# Substitutions in a nanobody against a Vibrio GGDEF protein

An arginine on a loop, next to a phenylalanine, marks a largely helical site on this GGDEF domain-containing protein from Vibrio. The binder is a nanobody. Every structure and outcome here is a computational prediction, and none comes from an assay.

Target sequence: MDAKHSALKDELTGLYNRRIYNETSFNQAVQGKACSVIAIDGDRIKKINDNLGHSWGDEVIQHIAHSMKDVFRRDDFLIRVGGDEFIVIMPNCSFENANKASEILKRQVTESKVASLGFDVSVSVGVAFKDESESLESVLHKADEKLYEQKAQR

Starting nanobody: EVQLQASGGGFVQPGGSLRLSCAASGSTFSDDNRGWFRQAPGKEREFVSAIFVSGGVTSYYADSVKGRFTISRDNSKNTVYLQMNSLRAEDTATYYCAPPGAILSLNDDSYWGQGTQVTVSS

Co-folded model of the target and the binder:
Amino acid sequence: MDAKHSALKDELTGLYNRRIYNETSFNQAVQGKACSVIAIDGDRIKKINDNLGHSWGDEVIQHIAHSMKDVFRRDDFLIRVGGDEFIVIMPNCSFENANKASEILKRQVTESKVASLGFDVSVSVGVAFKDESESLESVLHKADEKLYEQKAQR
Amino acid sequence: EVQLQASGGGFVQPGGSLRLSCAASGSTFSDDNRGWFRQAPGKEREFVSAIFVSGGVTSYYADSVKGRFTISRDNSKNTVYLQMNSLRAEDTATYYCAPPGAILSLNDDSYWGQGTQVTVSS
Repeated sequence: MDAKHSALKDELTGLYNRRIYNETSFNQAVQGKACSVIAIDGDRIKKINDNLGHSWGDEVIQHIAHSMKDVFRRDDFLIRVGGDEFIVIMPNCSFENANKASEILKRQVTESKVASLGFDVSVSVGVAFKDESESLESVLHKADEKLYEQKAQR
Repeated sequence: EVQLQASGGGFVQPGGSLRLSCAASGSTFSDDNRGWFRQAPGKEREFVSAIFVSGGVTSYYADSVKGRFTISRDNSKNTVYLQMNSLRAEDTATYYCAPPGAILSLNDDSYWGQGTQVTVSS
């Protein structure tokens, strides 16, 4: 495993970290291309950490990441941006199909069995689409707005 | 190279049943999760069902097939099945199996290979 590749990966989950945004291969797949984006946030992770300890929060974060790897394509960009926050960037994917996958992800996180935890695991999601002319930064902001709206309803 | 092969299609009358199979060929397939998708004539490709086996077995169904179709896996054969009961004319379609993430590629015609034809007609 080469050191540059390891520098792009989050050690807890094996997902990409934010450094992927700087890679040529990422920018060639995303810049000037239509893409769908999902912003993902683990629900109540602070409460889990406060009540059960950080090792359980880490286990929940790993479960979310594993569910993402199950649901999305190998060539999609699965990114942990910090704490319990994740981004999926899907080149050549419609808004409608990204929404369908996000619903499967939410159910998979909740319904797949995780180590003997005494509490439910869930995520909130925000989905957005960019056409070829829209910047990645703009669509990420739209996805964050949708995520915030969903969290406000909880 | 691992490829997923859908089979078991055919002609059936309304109310009848068919069982489709999704088998992996080639080297060992590392991803055991599977999805079923279909395309009716003149329609867009759509999700039908998926099975996830990590962390226990969970199954998902499109609303149009819930209660009539059952997805299952035979661990010994690395084969996933779609049992289709109470078939209706609107189930007529080419059926495909793929990893569940193929739901993100429904609109990409270059992604999809050969499927198996299911025709429901009296």

Residues are numbered sequentially along each chain, not by an antibody scheme. Each candidate is made from the current lead, the best design so far, and compared with it.

## 1. S105->D

What does S105->D in CDR3 do to the starting design? The candidate is far inferior by the score. The serine hydrogen-bonds to target R73, and although aspartate could in principle pair with that arginine, no reliable binding mode emerges. The contacts do not explain why.

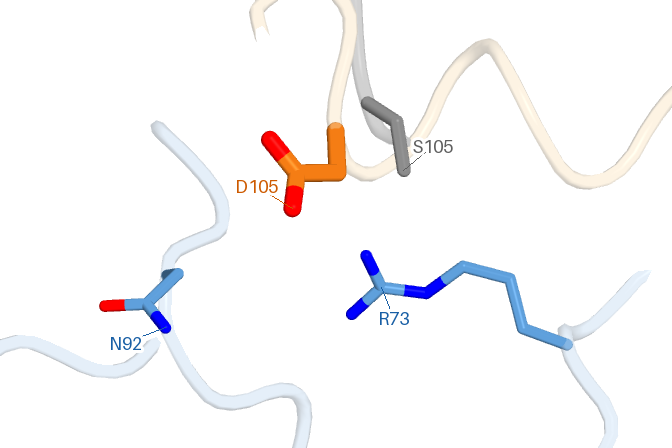
S105->D near target R73 and N92, with the old side chain gray, the new one orange and target residues blue. Here and below, any dashes link polar atoms that lie close in one sampled model; the text follows the consensus of the predictions, so the two can differ.

## 2. N33->T

How does N33->T in CDR1 fare? By the score, it is far inferior. Binder N33 hydrogen-bonds to target D70, whereas the threonine candidate cannot be placed with confidence. The shorter, branched side chain may fail to reach the carboxylate.

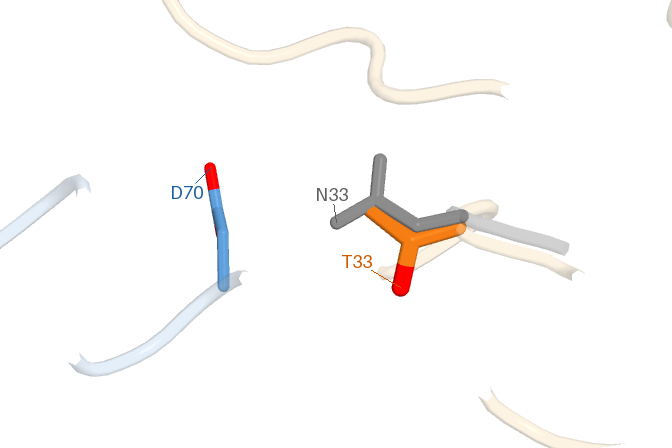
N33->T beside target D70.

## 3. F52->K

What follows from F52->K in CDR2? The result is far inferior by the score. The ring rests against target D70, V71, I104 and Q108. Lysine leaves the docking uncertain, plausibly because it brings a charge to a partly hydrophobic patch.

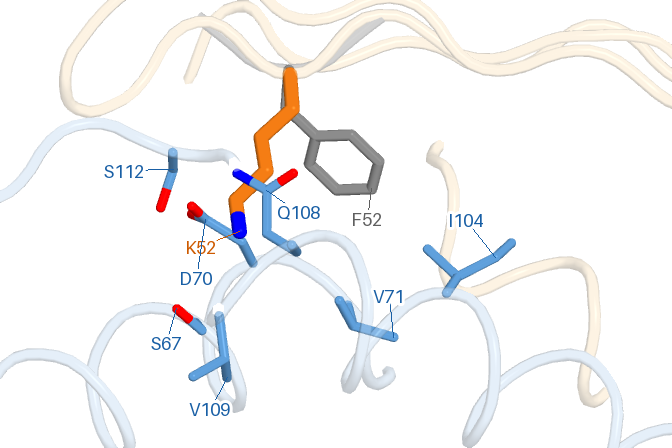
F52->K laid onto the earlier pose, near target D70, V71, I104 and Q108.

## 4. I103->F/L104->I

Where does the CDR3 pair I103->F/L104->I rank? It is inferior by the score, and by a wide margin. Binder I103 lies against target K100 and A101, while binder L104 nestles among F72, R73, M90, C93 and A101. Reshaping both gives no dependable complex, and this candidate alone cannot apportion the blame.

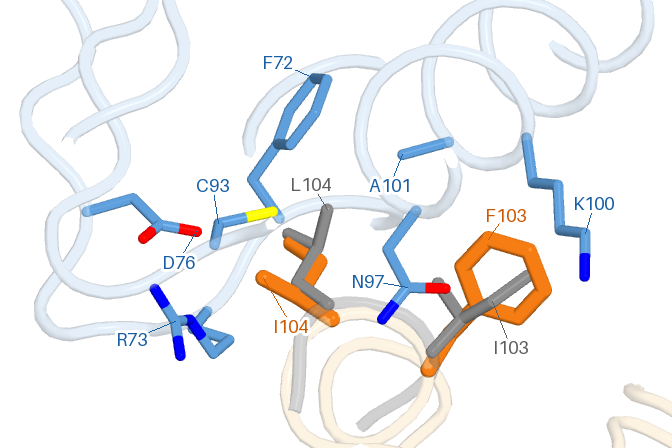
I103->F/L104->I with target F72, R73, C93, K100 and A101.

## 5. I103->W

What about I103->W alone? This candidate is far inferior by the score. The isoleucine's fit against target K100 and A101 gives way to an unsettled pose. An indole may be too bulky to sit so close to the helix.

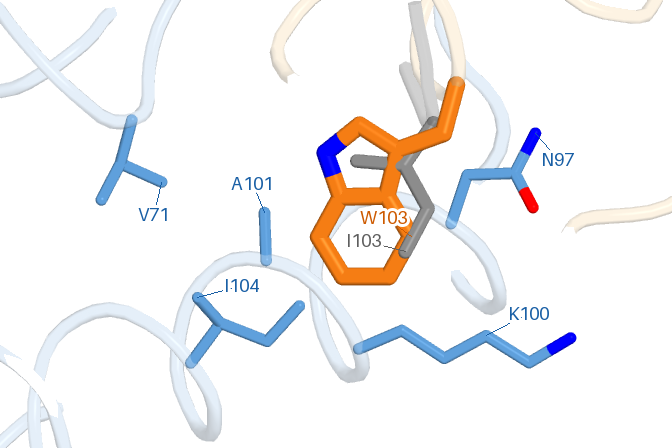
I103->W near target N97, K100, A101 and I104.

## 6. P100->K

How does P100->K in CDR3 compare? It proves far inferior by the score. The proline only grazes target D70 and V71, yet lysine yields no trustworthy placement. Such light contact explains little, so the proline may instead be shaping the loop.

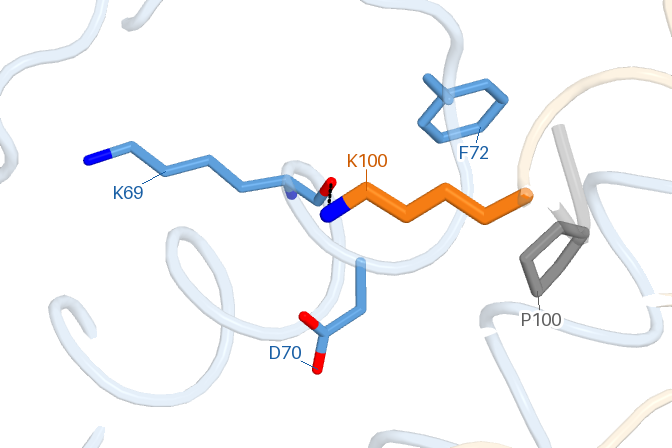
P100->K near target K69, D70 and F72.

## 7. P100->G

And P100->G, at the same position? By the score, this too is far inferior. The faint contact with target D70 and V71 is again replaced by an uncertain pose. Losses with both a long side chain and none suggest that proline's backbone restraint matters.

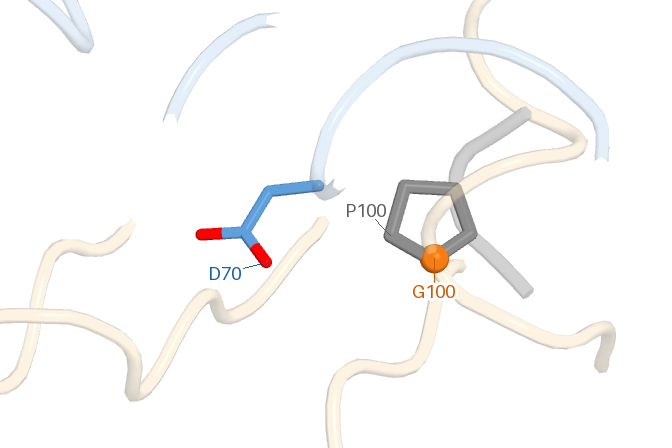
P100->G laid onto the earlier pose, beside target D70.

## 8. G101->W

What is the effect of G101->W in CDR3? The candidate is inferior by the score. Glycine brushes target V71, F72 and R73, while tryptophan presses against F72 and R73. However, binder S105 loses its hydrogen bond to R73. That loss may outweigh both the added packing and the separation of binder K66 from the similarly charged target R107.

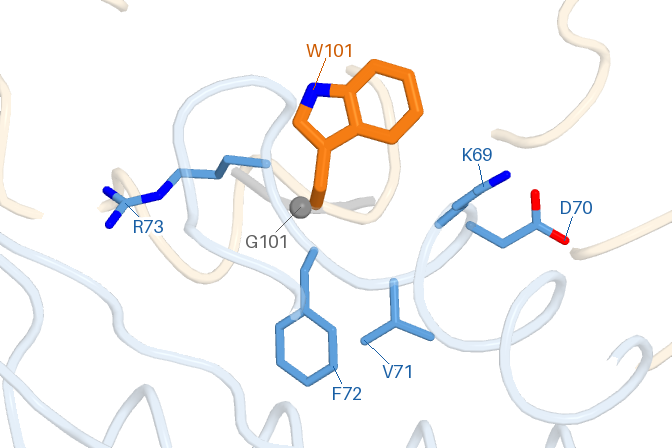
G101->W with target V71, F72 and R73.

## 9. L104->I

How does L104->I do by itself? It comes out inferior by the score, though less severely than when paired with I103->F. Both isomers touch target F72, R73, M90, C93 and A101, so the contacts leave the difference unexplained. Branching nearer the backbone may fit less comfortably.

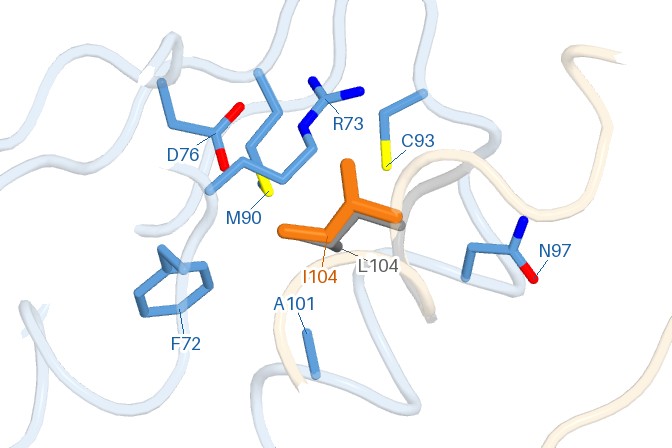
L104->I among target F72, R73, M90, C93 and A101.

## 10. L106->H

What happens with L106->H in CDR3? By the score, the substitution is far inferior. Leucine leans on target N97, and with histidine no convincing arrangement is found. A flat, polar ring may be a poor replacement for that aliphatic packing.

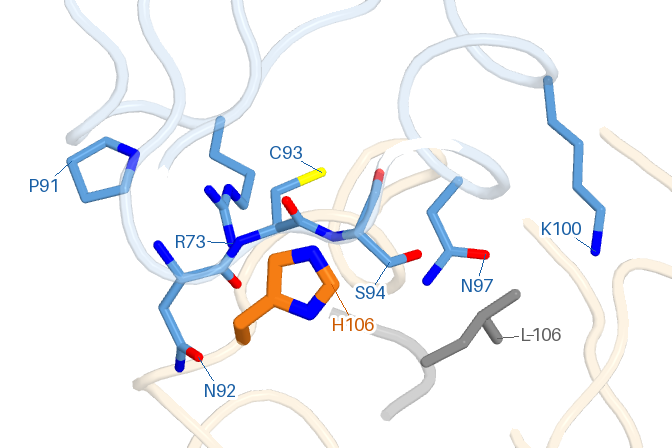
L106->H laid onto the earlier pose, near target N92, C93, S94 and N97.

## 11. F29->S

Where does F29->S in CDR1 stand? It is superior by the score and becomes the current lead. Neither residue keeps a consistent contact with the target, so the interface offers no explanation. An indirect effect on the conformation of CDR1 is possible.

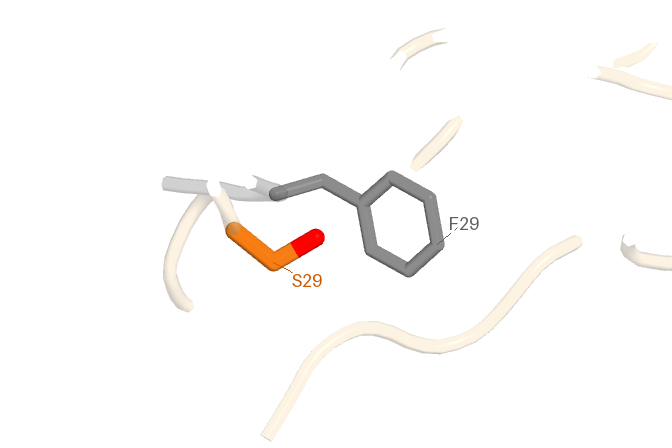
F29->S, with no target residue close enough to be drawn.

## 12. L104->A/S105->D

With binder S29 in place, how does L104->A/S105->D perform? The pair is superior by the score, and both substitutions carry forward. Alanine keeps contact with target R73 and C93 but gives up F72, M90 and A101, along with a backbone hydrogen bond to R73. Aspartate turns the serine's hydrogen bond with R73 into a salt bridge. Elsewhere, binder E44 comes near target E96, a potential repulsion.

S105->D alone fares badly in the starting design, so context matters. The smaller neighbor may let aspartate settle against the arginine, but F29->S is also present, and neither new substitution can be credited separately.

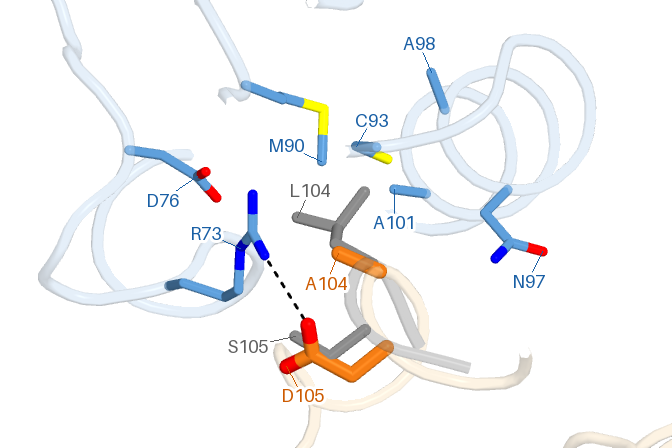
L104->A/S105->D with target R73, M90, C93 and A101.

## 13. G55->R

What comes of G55->R in CDR2? Superior by the score, this candidate takes over as the current lead. Glycine makes only glancing contact with target K113, whereas arginine lies against target H66. Its long side chain probably adds useful packing on the histidine ring.

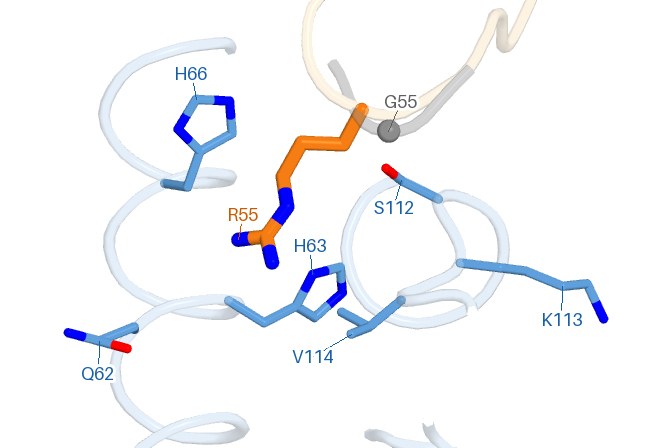
G55->R near target Q62, H63, H66 and K113.

## 14. S110->G

How does the design respond to S110->G in CDR3? The outcome is inferior by the score. Neither residue engages the target steadily, so contacts do not account for it. Glycine might make the base of the loop too flexible.

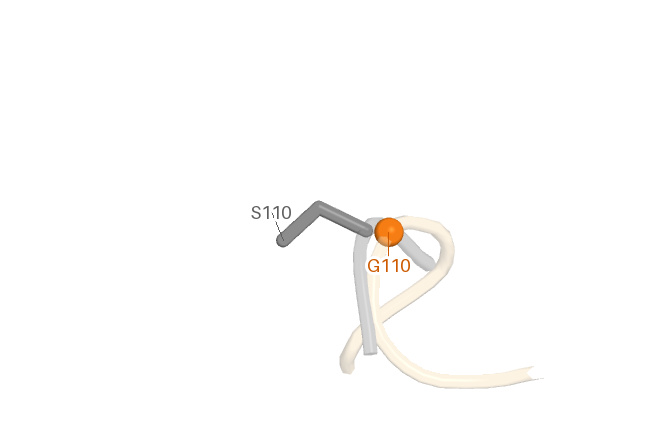
S110->G, with no target residue near enough to appear.

## 15. G101->P/I103->T

What does G101->P/I103->T produce? It gives a candidate far inferior by the score. Proline sits against target V71, F72 and R73, which glycine only skims, and threonine retains the isoleucine's contacts with target K100 and A101. The nanobody shifts on the target, however. A constrained backbone or a more polar side chain could be responsible, and the two effects cannot be separated.

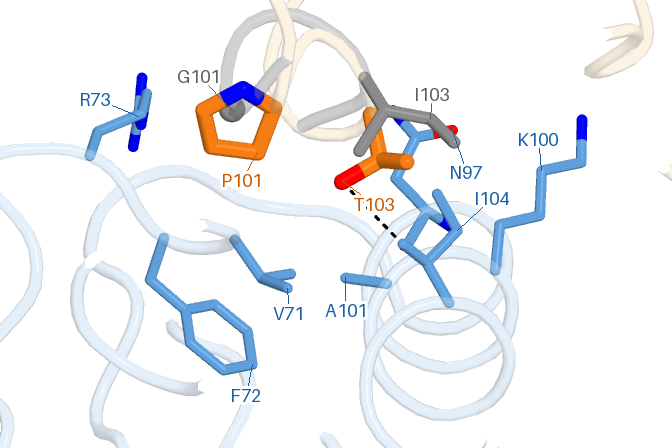
G101->P/I103->T with target V71, F72, R73, K100 and A101.

## 16. T58->V

How does T58->V in CDR2 turn out? By the score, it is far inferior. Threonine hydrogen-bonds to target Q108 and touches S112. Valine, similar in shape but without a hydroxyl, touches E111 and S112 and loses the bond.

Farther away, binder D105 trades its salt bridge with target R73 for a hydrogen bond to N92, binder I103 leaves target A101, and binder Y60 gains contact with target I104. The hydroxyl may therefore help align the whole interface.

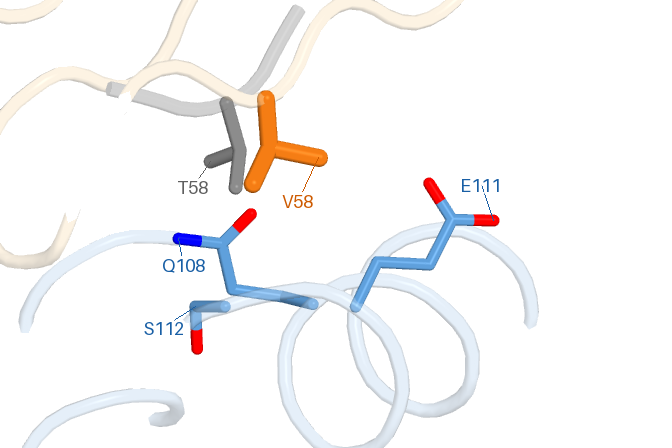
T58->V beside target Q108, E111 and S112.

## The resulting design

The best design is candidate 13, which carries F29->S/G55->R/L104->A/S105->D. It is far superior to the start by the score, and its interface is predicted with confidence.

Final sequence: EVQLQASGGGFVQPGGSLRLSCAASGSTSSDDNRGWFRQAPGKEREFVSAIFVSRGVTSYYADSVKGRFTISRDNSKNTVYLQMNSLRAEDTATYYCAPPGAIADLNDDSYWGQGTQVTVSS

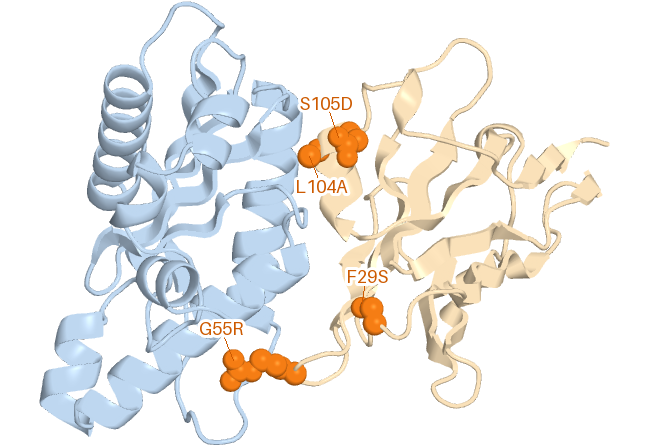
The whole final complex, with the target pale blue, the binder pale orange and side chains that differ from the start as orange spheres.

## What this target wants

In CDR3, the predictions favor an acidic D105 paired with target R73, in the company of a small A104 and with S29 in CDR1. They also favor aliphatic side chains along the neighboring helix: binder I103 on target K100 and A101, and binder L106 on target N97.

Across the rest of the modelled interface, the binder's aromatic F47, F52 and Y60 cover the surface around target V71, I104 and Q108. Polar binder residues supply hydrogen bonds, N33 and S54 to target D70, and T58 and Y60 to target Q108. The long side chain of binder R55 adds packing on target H66.

The predictions disfavor lysine at binder position 52, threonine at 33, removal of the hydroxyl at 58, tryptophan at 101 or 103, isoleucine at 104 and histidine at 106. They also favor keeping binder P100, G101 and S110, which touch the target little or not at all but may preserve the shape of CDR3.